User: What surface of the Toprim domain-containing protein does this nanobody cover?

Target sequence: MRRNLLITETTMKGKGSQKQARLERLKNEIVDYVATTPGASAADIVAFLSNERKMRNHGLTTRKVGLFIPRYLSEMINFRLDSSTGKRIYHLAS

Starting nanobody: EVQLVESGGGVVQPGGSLRLSCVASRIIVSMRHMAWYRQTPGNQRDWLATITNRDRIAYADSVKGRFTVSRDNAKNTVYLQMNSLRPEDTALYYCRDIIKSYWGQGTLVTVSS

Modelled complex:
Amino acid sequence: MRRNLLITETTMKGKGSQKQARLERLKNEIVDYVATTPGASAADIVAFLSNERKMRNHGLTTRKVGLFIPRYLSEMINFRLDSSTGKRIYHLAS
Amino acid sequence: EVQLVESGGGVVQPGGSLRLSCVASRIIVSMRHMAWYRQTPGNQRDWLATITNRDRIAYADSVKGRFTVSRDNAKNTVYLQMNSLRPEDTALYYCRDIIKSYWGQGTLVTVSS
Repeated sequence: MRRNLLITETTMKGKGSQKQARLERLKNEIVDYVATTPGASAADIVAFLSNERKMRNHGLTTRKVGLFIPRYLSEMINFRLDSSTGKRIYHLAS
Repeated sequence: EVQLVESGGGVVQPGGSLRLSCVASRIIVSMRHMAWYRQTPGNQRDWLATITNRDRIAYADSVKGRFTVSRDNAKNTVYLQMNSLRPEDTALYYCRDIIKSYWGQGTLVTVSS
């Protein structure tokens, strides 16, 4: 990637620092939604974050959310299967 | 080390009120997603209420309309105001930093005749 002056200060901190910040933001935003919305599906999470929280630049999909939650949020978020749709319905873990 | 300390529990008659406090150290509660849970012996902890770092608030159906969560940022404290208490509200009440999964020690609420 060619660097330019507008992002040099961020690049000097390294991509690991930006990557960590994006990870922490995504964790916080998913928990914000799940903690306040009963019956949240991965599609609901993606729609909320993309539309209401302006996170389209994260490239969120239902697959990415479905892999992210068990990888990074397994102690905080669990799910059950919705009997009518078979989709995961997320909730705060006990 | 982070500490969450619940207080304000006690014995009240049905229909009574209590206000629980959760004082935090080494985290800033206004920057965290905070929640209240309760637990009866032999059962898992039940979620009751959330207040997020963006002031979004939600309640479990079992307490909606009777309990109110709030935060006092100057005191670094989260509250649970409990009104119209019922015997089934008897439990050990915990506050939680959701993301870090930090828990307090709990405060006992007994609602009895």

Expert: It covers a helical face of the target from Lys27 to Thr36, reaching Arg53 on one side and Glu75, Met76 and Leu92 to Ser94 on the other. Numbering runs sequentially along each chain, without an antibody scheme. All structures and binding changes here are computed predictions, not measurements.

User: What do the binder swaps T50Y and I98W do together?

Expert: They are predicted to be strongly deleterious, leaving no reliable pose. The binder's Thr50, in CDR2, hydrogen-bonds to the backbone of target Ala35, while its Ile98, in CDR3, rests against target Val31, Met76 and Leu92. Large rings may crowd these sites, though either swap could be responsible.

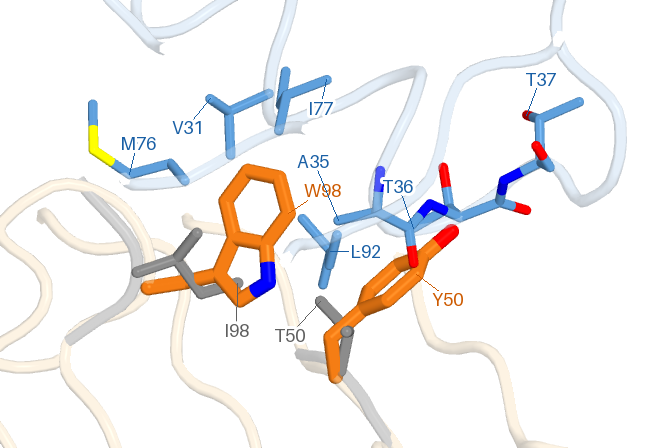
T50Y and I98W on the earlier pose near target Val31, Ala35 and Leu92, with old side chains gray, new ones orange and target residues blue. Dashes in these pictures mark polar contacts in a single prediction; the text follows the consensus of the predictions, so the two can differ.

User: And S101Y, in CDR3?

Expert: The calculation heavily disfavors it. The binder's Ser101 only grazes target Glu75, so lost contacts hardly explain the unsettled pose. Tyrosine may be too bulky.

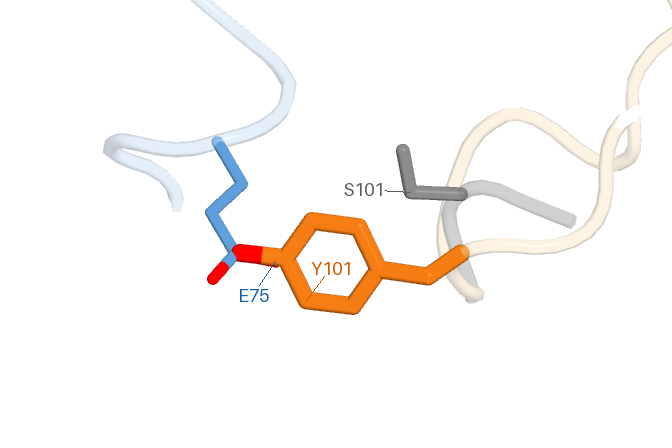
S101Y on the earlier pose beside target Glu75.

User: What about R56Q with S101T?

Expert: The pair is expected to reduce affinity sharply, with no clear placement. The binder's Arg56, in CDR2, forms a salt bridge with target Asp32 and hydrogen-bonds to its backbone and to Thr36. Glutamine lacks the charge for that bridge, but the threonine's effect cannot be separated out.

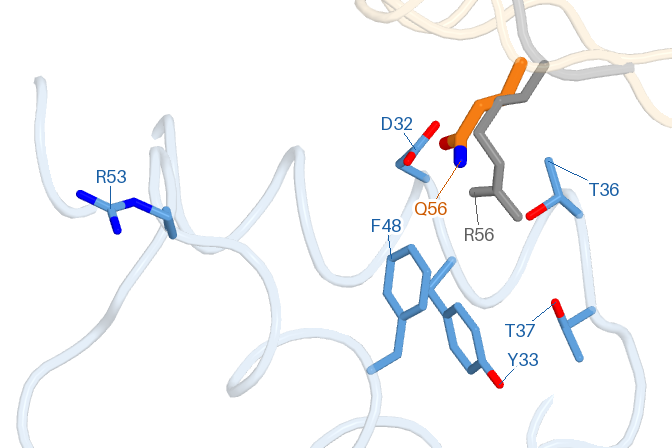
R56Q near target Asp32, Thr36 and Arg53.

User: How does R96Y fare?

Expert: The modelled interaction gets much weaker. The binder's Arg96, in CDR3, hydrogen-bonds to the backbone at target Glu75 and Ala93. A rigid tyrosine with one hydroxyl probably cannot span those sites, and no dependable pose emerges.

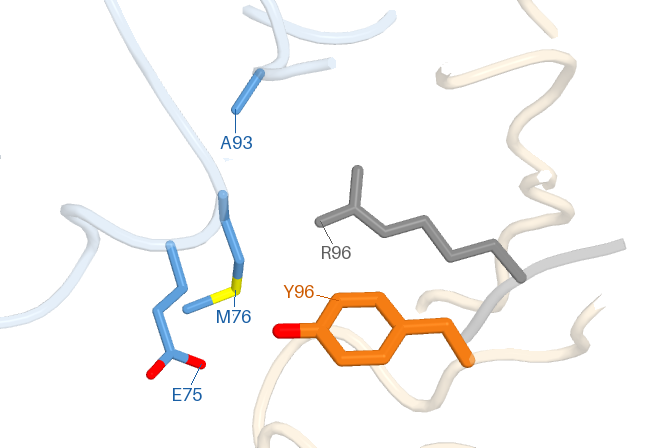
R96Y near target Glu75, Met76 and Ala93.

User: Suppose the only swap is R56N?

Expert: That design is predicted to bind far more weakly, and its position is uncertain. Asparagine is polar but short and uncharged, which suggests that reaching and pairing with target Asp32 takes arginine's length and charge.

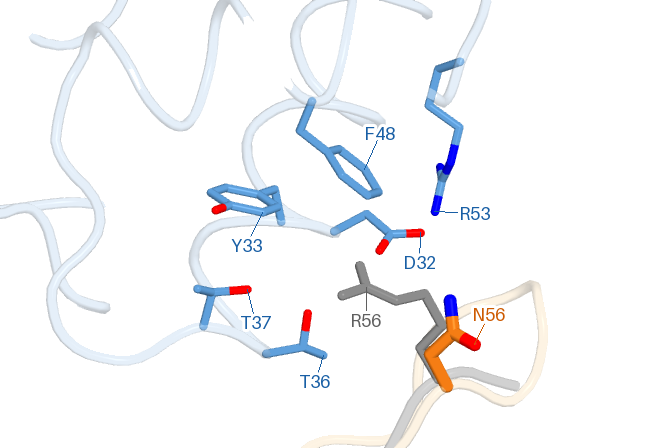
R56N on the earlier pose near target Asp32 and Thr36.

User: What happens with T52H and N53K in CDR2?

Expert: Predicted affinity drops steeply. The binder's Thr52 lies against target Asp32, and its Asn53 brushes target Asn28 and Asp32. Larger residues might not fit so near the helix, but without a trustworthy pose neither swap can be singled out.

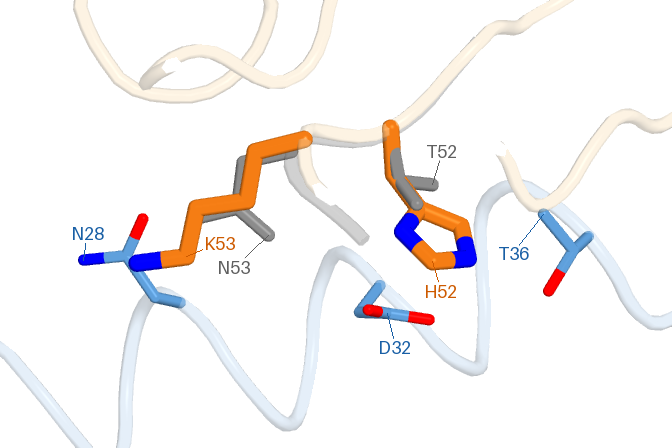
T52H and N53K on the earlier pose near target Asn28 and Asp32.

User: And R54L with R56S?

Expert: This combination is strongly disfavored by the calculation and finds no convincing pose. The binder's Arg54, in CDR2, forms a salt bridge with target Glu29, although it sits near the positive target Arg25 and Arg53. Neither replacement is charged, so the bridges to Glu29 and Asp32 are both forfeited.

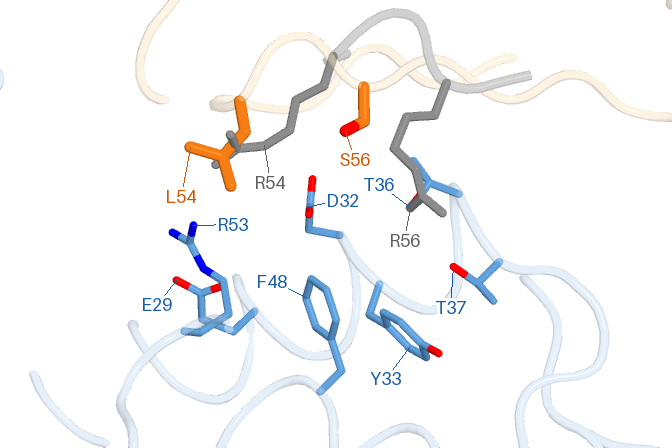
R54L and R56S near target Glu29, Asp32 and Arg53.

User: What does T50L do alone?

Expert: It is predicted to be deleterious. Leucine gives up the hydrogen bond to target Ala35 and leans on target Leu92 as the pose shifts. The binder's Arg96 and Lys100 gain salt bridges to target Glu75 and Glu24, respectively, but its His33 loses contact with target Asp32 and its Arg56 loses the bridge there. The small, polar threonine seems to keep the binder in register.

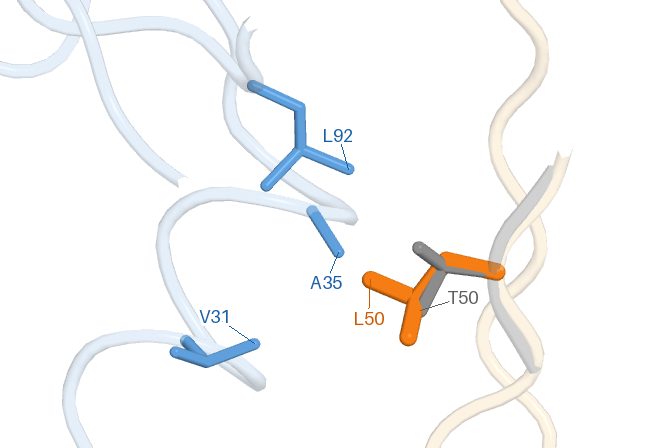
T50L near target Val31, Ala35 and Leu92, with the old binder laid onto the new pose.

User: How about R54I?

Expert: A large loss of affinity is expected, with no well-defined complex. Isoleucine cannot replace the bridge to target Glu29 or offer a side-chain hydrogen bond, so it probably suits this charged patch poorly.

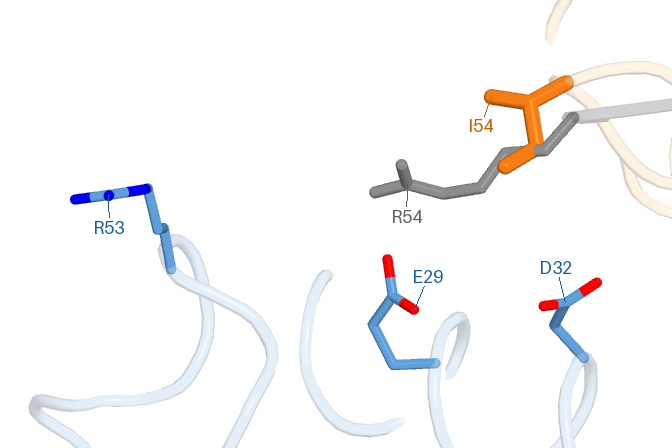
R54I near target Glu29, Asp32 and Arg53.

User: And R54E together with I99V?

Expert: The modelled interaction weakens greatly, and the pose is unresolved. Glutamate could attract target Arg53 but repel target Glu29 and Asp32. Valine shortens the binder's Ile99, a CDR3 residue lying against target Lys27 and Val31. Either change could contribute.

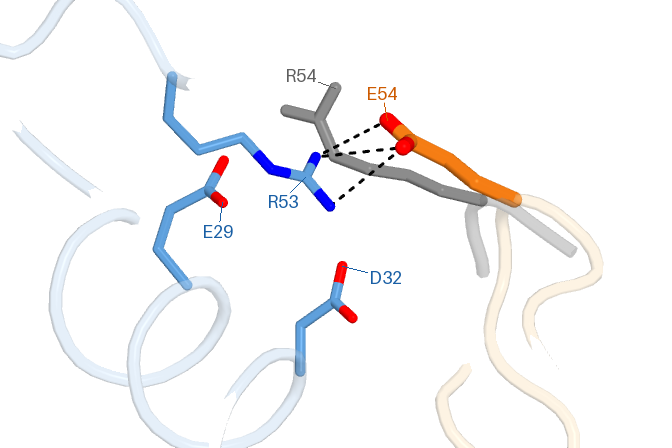
R54E near target Glu29, Asp32 and Arg53.

User: What about A58G in CDR2?

Expert: It is predicted to be beneficial, and this becomes the best design so far. The binder's Ala58 presses against target Thr36, whereas glycine hardly reaches it. The binder's Trp47 now meets target Pro38, its Thr50 meets target Thr36, and its Arg54 gains a salt bridge to target Glu52. Its Arg56 also moves clear of the like charge on target Arg53. Removing the methyl group may let the neighbors settle in.

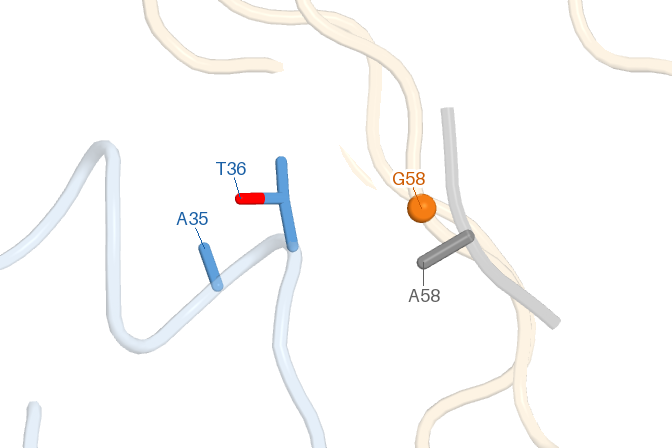
A58G beside target Ala35 and Thr36.

User: With A58G carried forward, what does R96Y do?

Expert: It is predicted to bind much more weakly than the best design so far. The backbone bonds at target Glu75 and Ala93 again lose their arginine, and the pose becomes unreliable.

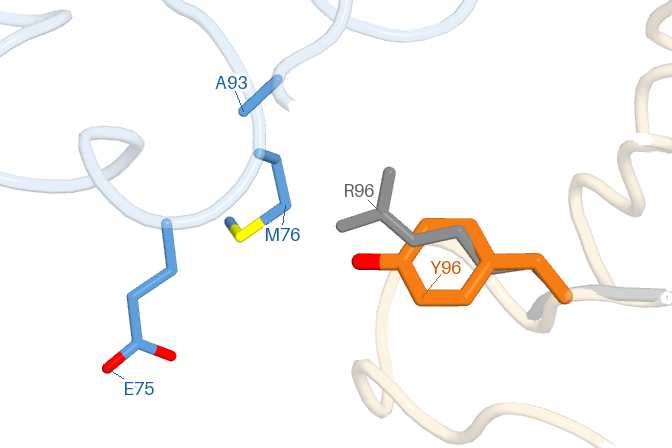
R96Y on the earlier pose near target Glu75 and Ala93.

User: And M31E in CDR1?

Expert: The calculation favors it, so it joins A58G in the best design so far. Neither methionine nor glutamate at binder position 31 touches the target consistently, so the contacts leave this gain unexplained.

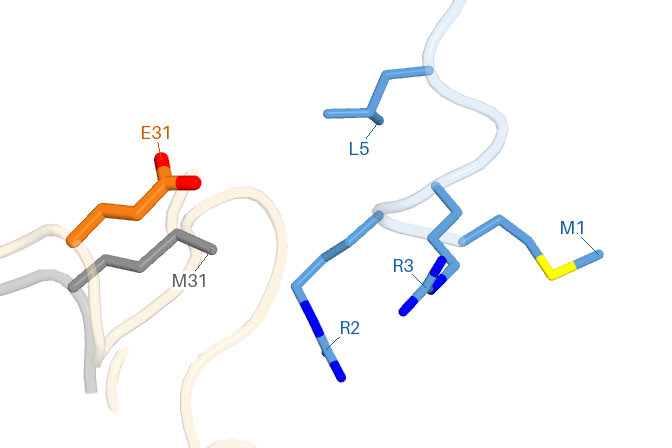
M31E with target Met1, Arg2, Arg3 and Leu5.

User: What if R96Y is added to those two swaps?

Expert: It is expected to reduce affinity greatly, again without a settled pose. Tyrosine appears unable to replace arginine's hold on the target backbone in this background too.

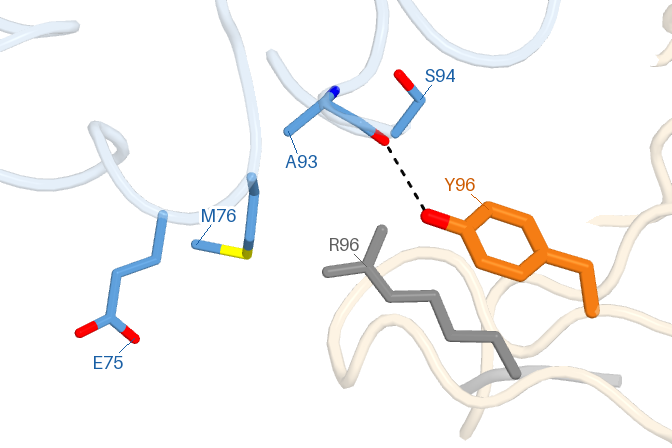
R96Y near target Glu75, Ala93 and Ser94.

User: How do R32N and R56L fare together?

Expert: They are predicted to be highly deleterious, and the binder has no clear placement. Its Arg32, in CDR1, has no lasting target contact, while its Arg56 bonds to target Asp32 and Thr36 and now also touches Phe48. Leucine cannot make those polar links, making it the likelier cause, though it is not tested alone.

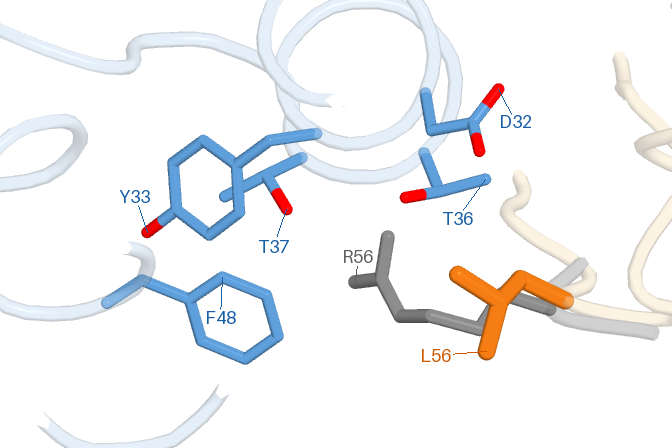
R56L near target Asp32, Thr36 and Phe48.

User: What about I98L?

Expert: The modelled interaction gets far weaker. Leucine keeps contact with target Leu92 but loses Val31 and Met76, and the binder's Arg96 loses its bond to the backbone of target Glu75. The two side chains are isomers, so the branching pattern apparently matters here.

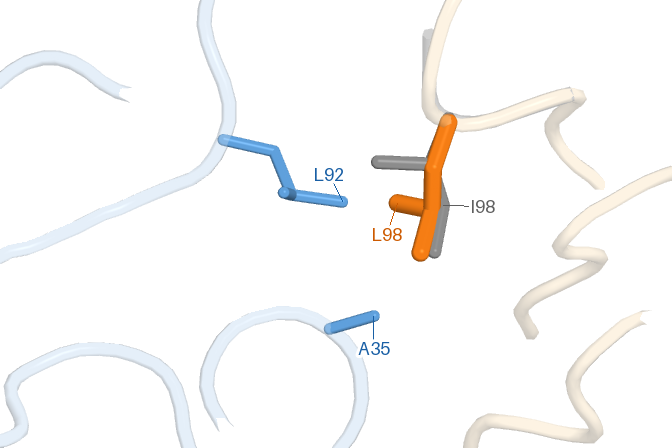
I98L near target Ala35 and Leu92, with the old binder laid onto the new pose.

User: And R54S with I99M?

Expert: The pair is expected to enhance affinity and is carried forward. The binder's Ser54 trades arginine's bridge to target Glu29 for hydrogen bonds to target Asp32 and Arg53, removing a like-charge pairing with the latter. Its Met99 touches target Lys27, Asn28 and Val31, as isoleucine does in the preceding best design. The binder's Arg56 gains a hydrogen bond to target Thr37, while its Gln44 loses some packing on target Ser94. Serine's new bonds are a plausible reason, but neither swap is isolated.

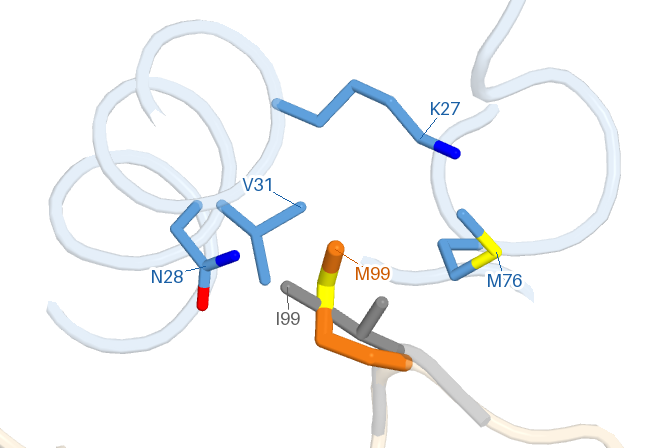
I99M near target Lys27, Asn28, Val31 and Met76.

User: Which design is best overall?

Expert: The one combining M31E, R54S, A58G and I99M. It is predicted to bind far more tightly than the start, with a confidently modelled interface.

Final nanobody: EVQLVESGGGVVQPGGSLRLSCVASRIIVSERHMAWYRQTPGNQRDWLATITNSDRIGYADSVKGRFTVSRDNAKNTVYLQMNSLRPEDTALYYCRDIMKSYWGQGTLVTVSS

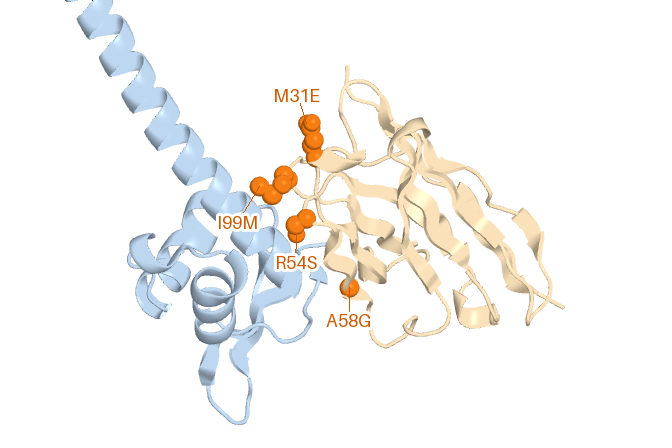
The whole final complex, with the target pale blue, the binder pale orange and the changed side chains as orange spheres.

User: What does this target want from a binder?

Expert: The predictions favor polar partners around target Asp32: a long, positive Arg56 on the binder, hydrogen bonding from its Thr52, and a small Ser54, which is tested only alongside Met99. Near target Ala35 and Thr36, they favor threonine at binder position 50 and glycine at 58.

They also favor keeping the binder's Arg96 to hold the backbone of target Glu75 and Ala93, Ile98 to fit among target Val31, Met76 and Leu92, and a hydrophobic residue such as Met99 against target Lys27 and Val31. The binder's His33 contacts the helix, and its framework residues Tyr37, Gln44, Trp47 and Trp103 cover target Leu92 to Ser94, though none of these is varied. Glutamate at binder position 31 is favored for unclear reasons.

On the binder, the predictions argue against uncharged replacements at 56, tyrosine at 96 or 101, isoleucine at 54, and leucine at 50 or 98.